The binder covered a largely helical surface of a bacterial LuxR family transcriptional regulator, where valine and leucine side chains lay among glutamates and arginines, bordered by a short strand and loops. All structures and binding outcomes described here were computed, and none was measured.

The target sequence was: MSSNDSPPQQGGRSRRSELKQAYKEKPPPMGVFAVRNLASGKVLVGSSLNLPGALNRIRFELTTGIHRLYPALQEDWARHGADHFSFETLDVLAPPEEPGVDPKEELRVLEALWLERLRPYGEAGYNAAPPG

The starting binder, a 119-residue nanobody, was: QVQLQESGGGLVQAGGSLRLSCAASGYSVSSYHTAWYRQAPGKEREFVAAILASGSTYYADSVKGRFTISRDNAKNTVYLQMNSLKPEDTAVYYCAAFVVGSGPAKFYWGQGTQVTVSS

The predicted pose of the binder on its target:
Amino acid sequence: MSSNDSPPQQGGRSRRSELKQAYKEKPPPMGVFAVRNLASGKVLVGSSLNLPGALNRIRFELTTGIHRLYPALQEDWARHGADHFSFETLDVLAPPEEPGVDPKEELRVLEALWLERLRPYGEAGYNAAPPG
Amino acid sequence: QVQLQESGGGLVQAGGSLRLSCAASGYSVSSYHTAWYRQAPGKEREFVAAILASGSTYYADSVKGRFTISRDNAKNTVYLQMNSLKPEDTAVYYCAAFVVGSGPAKFYWGQGTQVTVSS
């Protein structure tokens, strides 16, 4: 994570601000991702409205030992190290064409399809099994 | 009560086409998500295609460009158009309906329809 704000600046600032603003106006991809333990084959499936951000956050948390949401994944990461895990995009959610469609709802559906496809529970993965 | 009935399966030569139907009752196909899965003998069930309530569609890599999922809200039916069929497409095809709530999704399954592709 960057620890500093951008410095205030001079005559070149407006061009850098325009380029920075253009990058901010292009939203990051949304979708479903997997974190896979290459030794065991165990997988974690998740989704995010910001795939690069979510994958960066998970990697940072696992590396620094502060990942709480999936304790078994944190344990396996600490035991085996980062080189034994892959981070994958499973699917990208295209922006909905129909008016009134909520991307969060679409994303939950896409995640449900991937959870049913991969069933990453118990010995197969890190996701909490559905009740019942 | 959510119910689904597949139809349209049969025997077809490789390279041929079939259209499967999934007729829904007890719910509206525009309010549920629908997916097709298939299971060949001795294999695990695998995902084929999905159409979400929104109309968005998703396909397994093995069928992209050959299969098309669609729906007809007036007939409350979801279709799977299967073109350029191969022997490896031979399987029982199941449609499933689901919604996503606060908990894990519950899938409601049809009884399946056999598709056999001869070489």
């Amino acid at each position: 994570m960057s620890s500093n704000d951008s410095p205030p600046q001079q005559g070149g600032r407006s061009r850098r601000s325009e380029l920075k603003q253009a990058y901010k106006e292009k939203p990051p991809p949304m979708g479903v991702f997997a974190v896979r333990n290459l030794a065991s084959g165990k997988v974690l499936v998740g989704s995010s409205l910001n795939l690069p951000g979510a994958l960066n956050r998970i990697r940072f948390e696992l590396t620094t030992g502060i990942h709480r949401l999936y304790p078994a994944l944190q344990e396996d990461w600490a035991r085996h190290g980062a080189d034994h895990f892959s981070f994958e995009t499973l699917d990208v959610l295209a922006p909905p064409e129909e008016p009134g469609v909520d991307p969060k709802e679409e994303l939950r559906v896409l995640e449900a399809l991937w959870l049913e496809r991969l069933r990453p529970y118990g010995e197969a993965g890190y996701n909490a099994a559905p009740p019942g | 009560q959510v119910q689904l009935q597949e139809s349209g399966g049969g025997l077809v030569q490789a390279g041929g086409s079939l259209r499967l139907s999934c007729a829904a009752s007890g719910y509206s196909v525009s309010s549920y998500h629908t997916a097709w899965y298939r299971q060949a003998p001795g294999k695990e069930r695998e995902f084929v295609a999905a159409i979400l309530a929104s109309g968005s569609t998703y396909y397994a890599d093995s069928v992209k460009g050959r299969f098309t999922i669609s729906r007809d809200n007036a007939k409350n039916t979801v279709y799977l158009q299967m073109n350029s069929l191969k022997p490896e497409d031979t399987a029982v095809y199941y449609c499933a309906a689901f919604v996503v709530g606060s908990g894990p999704a519950k899938f409601y399954w049809g009884q399946g329809t056999q598709v056999t592709v001869s070489s």

Residues are numbered sequentially along each chain, without an antibody numbering scheme. Each step made one or two replacements in the template, meaning the best design up to that point.

With A50W in CDR2, the binder was predicted to underperform the starting template. The alanine had rested against target L113, and the variant could not be placed on the target with confidence. Tryptophan was probably too bulky for a space that had held a methyl group.

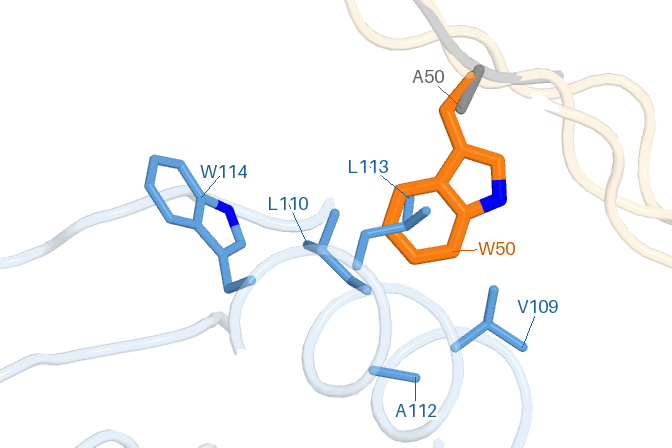
A50W is overlaid on the earlier pose, with the old side chain gray, the new one orange and target residues including L110 and L113 blue. Only one of the repeated predictions is pictured each time, with dashes for its possible hydrogen bonds; the text follows the consensus of the predictions, so the two can differ.

With S56H in CDR2 and F107E in CDR3, predicted binding was weaker than for the template. The serine had hydrogen-bonded to target E106, and the phenylalanine had lain against target E116. No reliable pose emerged. A new carboxylate beside E116 could have been repelled, but the effects of the two replacements could not be separated.

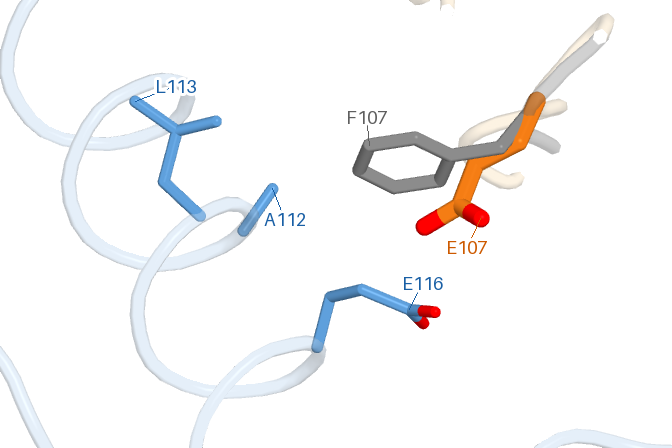
F107E is overlaid on the earlier pose beside target A112, L113 and E116.

H33Y, in CDR1, gave what was likely a poorer binder in the predictions. The histidine had touched target V109, whereas the variant had no dependable pose. The longer tyrosine may have been hard to fit against the helix.

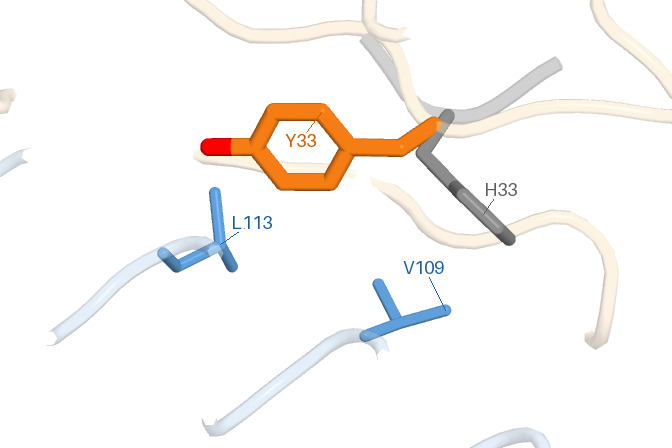
H33Y is shown on the earlier pose with target V109 and L113.

Carrying L52N and S56D in CDR2, the binder was expected to fall short of the template. The leucine had covered target E106 and V109, while the serine bonded to E106. The new pose was uncertain. Losing a hydrophobic contact and bringing an acid up to a glutamate were both plausible costs.

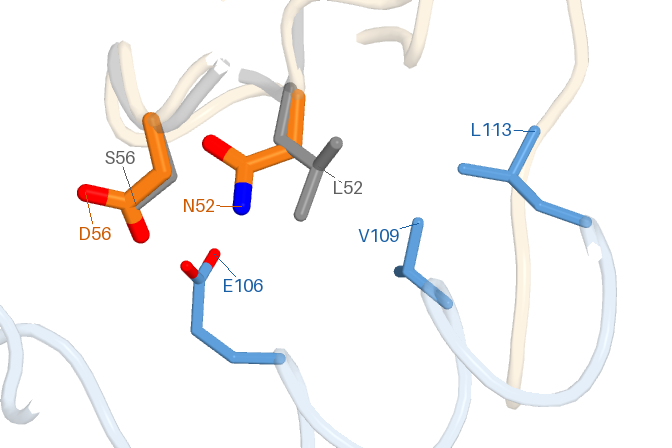
L52N and S56D are overlaid on the earlier pose near target E106, V109 and L113.

With Y58F in CDR2, modelled binding was stronger, and this variant became the template. Tyrosine had contacted target L93 and L110, and phenylalanine kept L93. Elsewhere, binder F107 gained target L113, binder P104 traded target P131 for A129, and binder S54 lost its hydrogen bond to target E106. A ring without a hydroxyl may have suited the leucine-rich patch, although the contacts alone did not settle the reason.

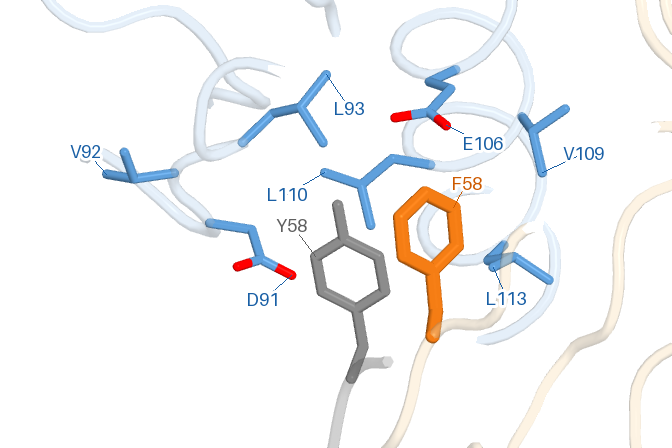
Y58F is shown with target residues including D91, L93 and L110.

P104I, in CDR3, was predicted to make a poorer binder than this new template. Proline had lain along target A128, A129 and P130. The variant adopted a different pose, in which isoleucine only grazed target D91, V92 and A94. Because proline restricts the backbone, it may have held CDR3 in a shape suited to the target loop.

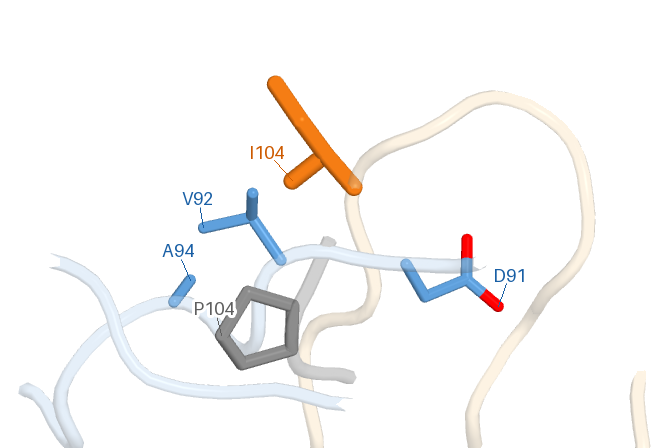
P104I is shown near target D91, V92 and A94, with the old binder overlaid on the new pose.

With K106W in CDR3, the binder appeared in the predictions to trail the template. Lysine had brushed P131 and G132 at the end of the target chain, and tryptophan found no lasting partner. A flexible, charged residue perhaps suited this edge better than a large ring with nothing to cover.

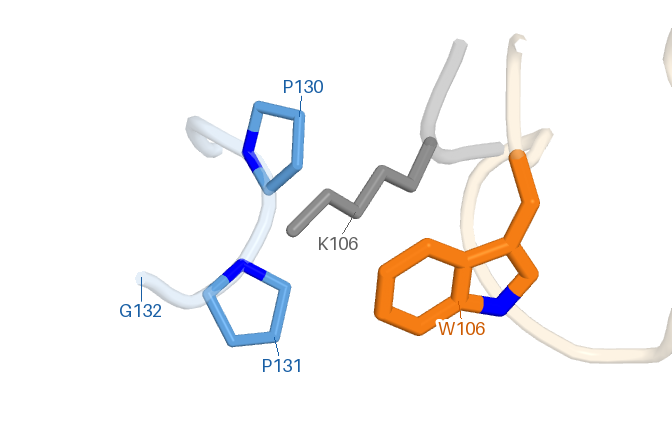
K106W is shown beside target P130, P131 and G132.

With H33G and F58E together, computed binding was far weaker. In the template, the histidine had hydrogen-bonded to target E105 and touched V109, while the phenylalanine rested on target L93. The variant lacked a trustworthy pose. Placing a charge among leucines looked costly, but this step alone could not assign the blame.

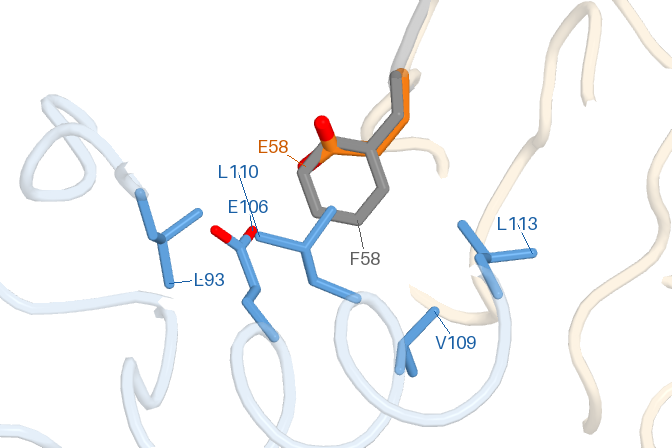
F58E is overlaid on the earlier pose among target residues including L93, L110 and L113.

F107Y, in CDR3, yielded a much poorer predicted binder. Phenylalanine had spanned target A112, L113 and E116, whereas tyrosine merely skimmed A112 in a shifted pose. Binder Y37 also lost its hydrogen bond to the backbone of target L113, and binder F98 and P104 lost target A112 and A129, respectively. The site apparently had no room or partner for the added hydroxyl.

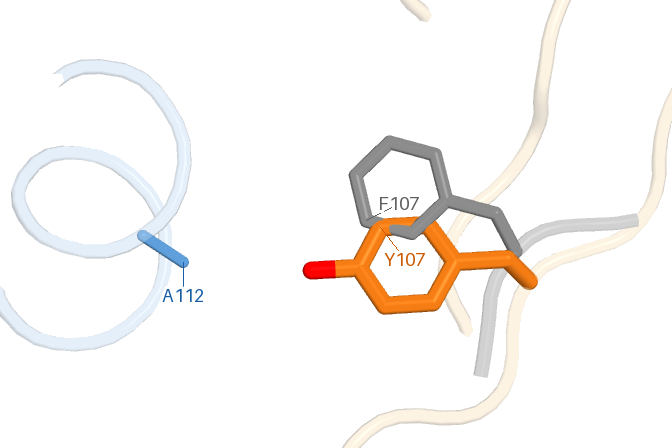
F107Y is shown by target A112, with the old binder overlaid on the new pose.

With V100D and K106M in CDR3, the binder was predicted to do worse than the template. Valine had sat against target R108 and V109, but aspartate hardly reached E105 and V109, and methionine lost the lysine's light touch on the target's tail. The pose shifted, adding contacts with target E106 and R117 while separating binder A50 from target L113 and binder L52 from target V109. An acid near E105 was a plausible liability, though neither replacement was tested alone.

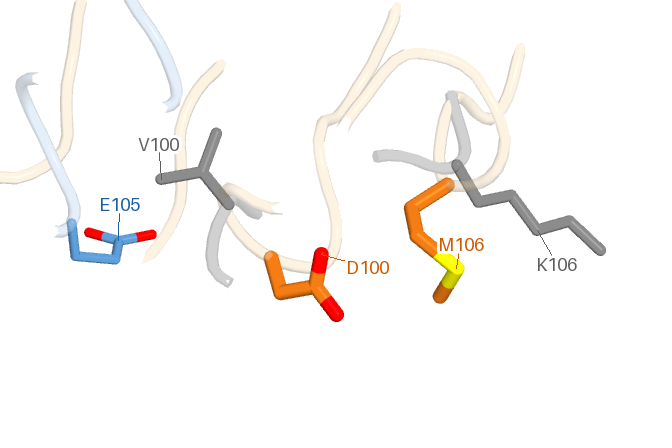
V100D and K106M are shown with target E105, the old binder overlaid on the new pose.

With H33G alone, predicted binding was about the same as for the template, which was retained. Glycine gave up the histidine's contacts with target E105 and V109, and binder R45 lost its salt bridge to target E116. In possible compensation, binder F47, S54 and F58 picked up target R117, E106 and D91, respectively. The histidine thus seemed dispensable, pointing to F58E as the likelier cause of the earlier pair's large drop.

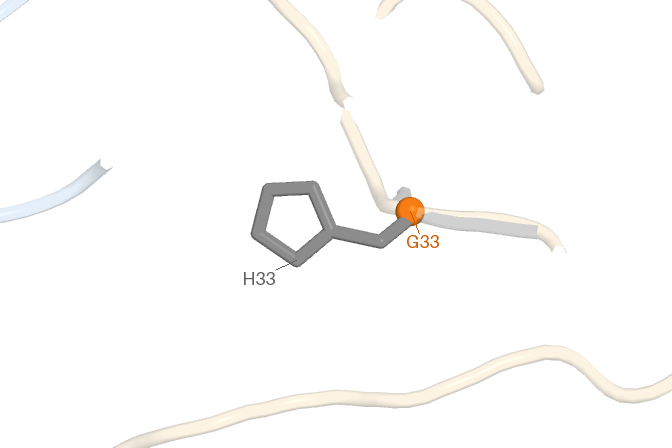
H33G is shown with the old binder overlaid on the new pose and no target residue near enough to draw.

H33N made what was likely a far poorer binder in the calculations. No convincing pose showed whether asparagine could take over the contacts with target E105 and V109. Size alone could not explain the result, since both the larger histidine and the smaller glycine did better. An unsatisfied amide was one possibility.

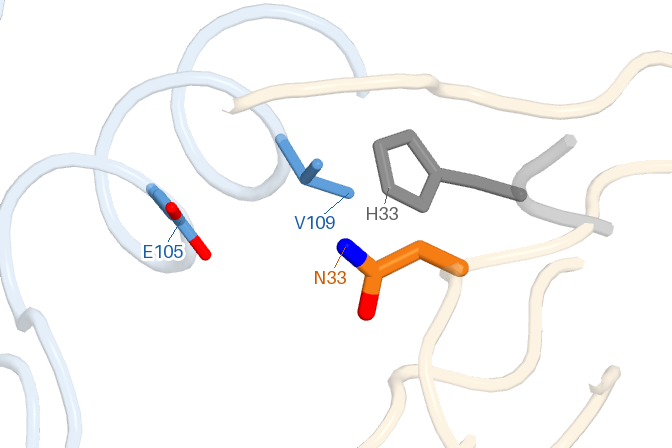
H33N is shown with target E105 and V109.

With H33A in CDR1 and A53V in CDR2, the binder was predicted to outbind the template, and both replacements were carried forward. Alanine at 33 dropped the bond to target E105 and touched V109 only lightly. Position 53, previously without a steady contact, now made a backbone hydrogen bond to target E106. Binder S54 gained two bonds to that glutamate as binder S56 lost its own, and binder Y37 and L52 let go of target L113 and V109, respectively. CDR2 may have settled more favorably around E106, but the credit belonged to the pair.

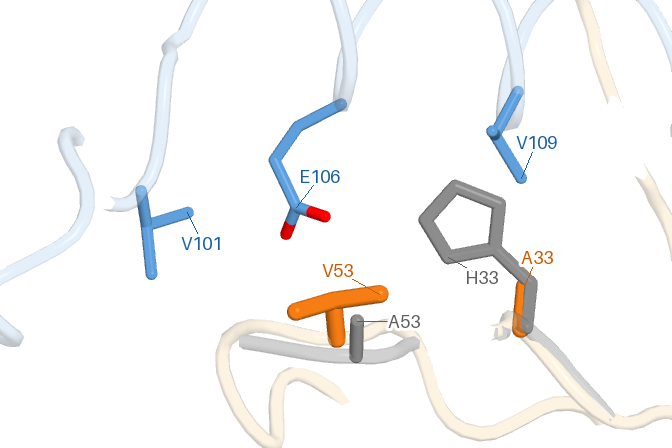
H33A and A53V are shown near target V101, E106 and V109, with the old binder overlaid on the new pose.

With F98V in CDR3, computed binding was stronger, and the variant became the template. Phenylalanine had leaned on target L113, whereas valine met V109. Binder Y37 regained its bond to the backbone of target L113, binder L52 returned to target V109, and binder V100 reached target E105. The smaller side chain may have let its neighbors sit closer to the helix.

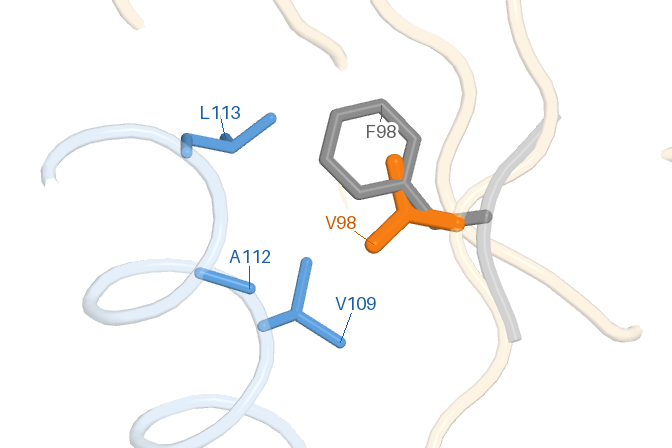
F98V is shown with target V109, A112 and L113.

L52K, in CDR2, produced a binder expected to be far poorer than the template. Lysine kept the leucine's contacts with target E106 and V109 and added a salt bridge to E106, while binder F58 lost target D91 and binder V98 lost target V109. These changes hardly explained so large a drop. Stripping water from the charged amine may have cost more than the salt bridge returned.

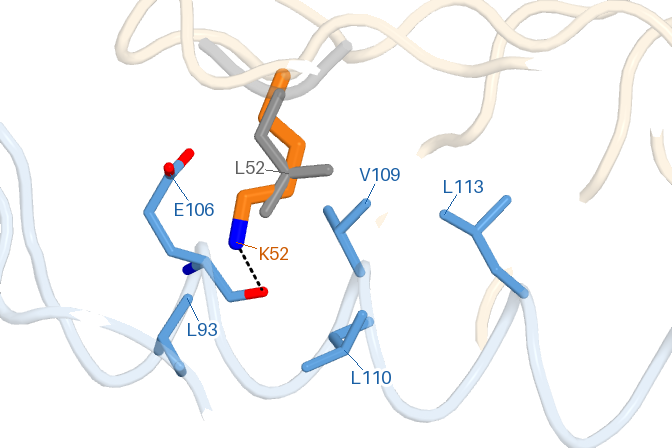
L52K is shown among target residues including E106, V109 and L110.

With G103E in CDR3, the binder was predicted to match the template, and the replacement was not kept. Glycine's backbone had hydrogen-bonded to target R108. Glutamate only brushed that arginine, and the backbone bond from binder G101 to it disappeared too. Attraction between the opposite charges may have offset those losses.

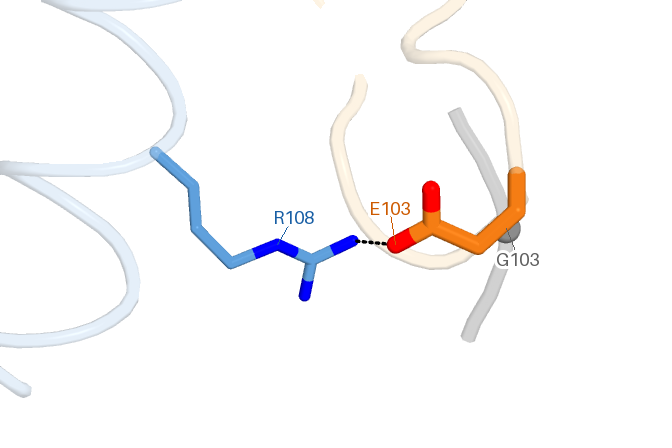
G103E is shown beside target R108.

With V100L in CDR3, modelled binding was about the same, so the template stood. Leucine met target E105, R108 and V109 just as valine had, suggesting that its extra carbon was accommodated without adding much.

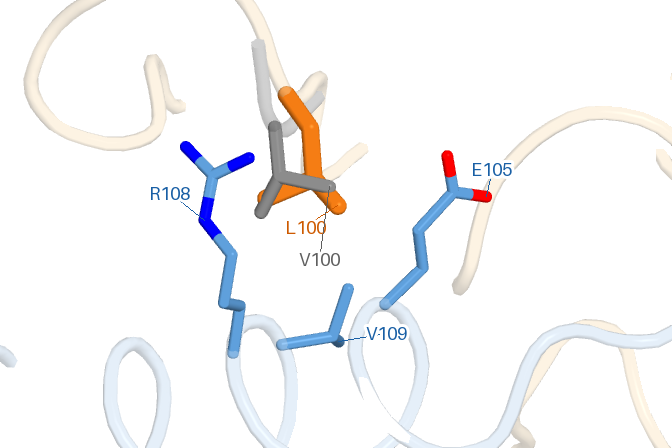
V100L is shown with target E105, R108 and V109.

The best design overall carried H33A, A53V, Y58F and F98V. It was predicted to bind far better than the start, with a confidently modelled interface.

Its sequence was: QVQLQESGGGLVQAGGSLRLSCAASGYSVSSYATAWYRQAPGKEREFVAAILVSGSTFYADSVKGRFTISRDNAKNTVYLQMNSLKPEDTAVYYCAAVVVGSGPAKFYWGQGTQVTVSS

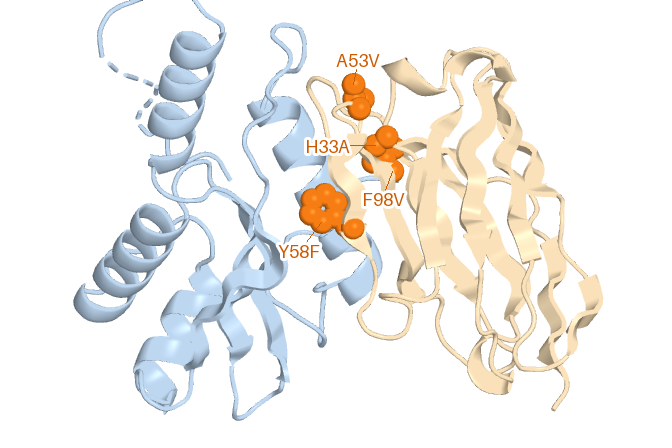
The whole final complex is shown with the target pale blue, the binder pale orange and the side chains that differ from the start as orange spheres.

On this target, the predictions favored closely fitted hydrophobic side chains along the helix. Binder A33, L52, V98 and V100 gathered around target V109, with leucine also acceptable at 100. Phenylalanine was preferred to tyrosine both at binder 58, against target D91 and L110, and at binder 107, across target A112, L113 and E116. Polar contacts surrounded this core: binder V53 and S54 held target E106, the backbones of binder G101 and G103 held target R108, and framework Y37 and R45 engaged the target's L113 backbone and E116. Framework F47 and W109 added packing against target R117 and E116, and binder P104 met target P130.

The predictions disfavored tryptophan at binder 50 or 106, tyrosine or asparagine at 33, isoleucine in place of proline at 104, and lysine at 52, even with its salt bridge. Acids at 56, 58, 100 and 107 also looked best avoided on this glutamate-rich surface, although each was tried only alongside another replacement.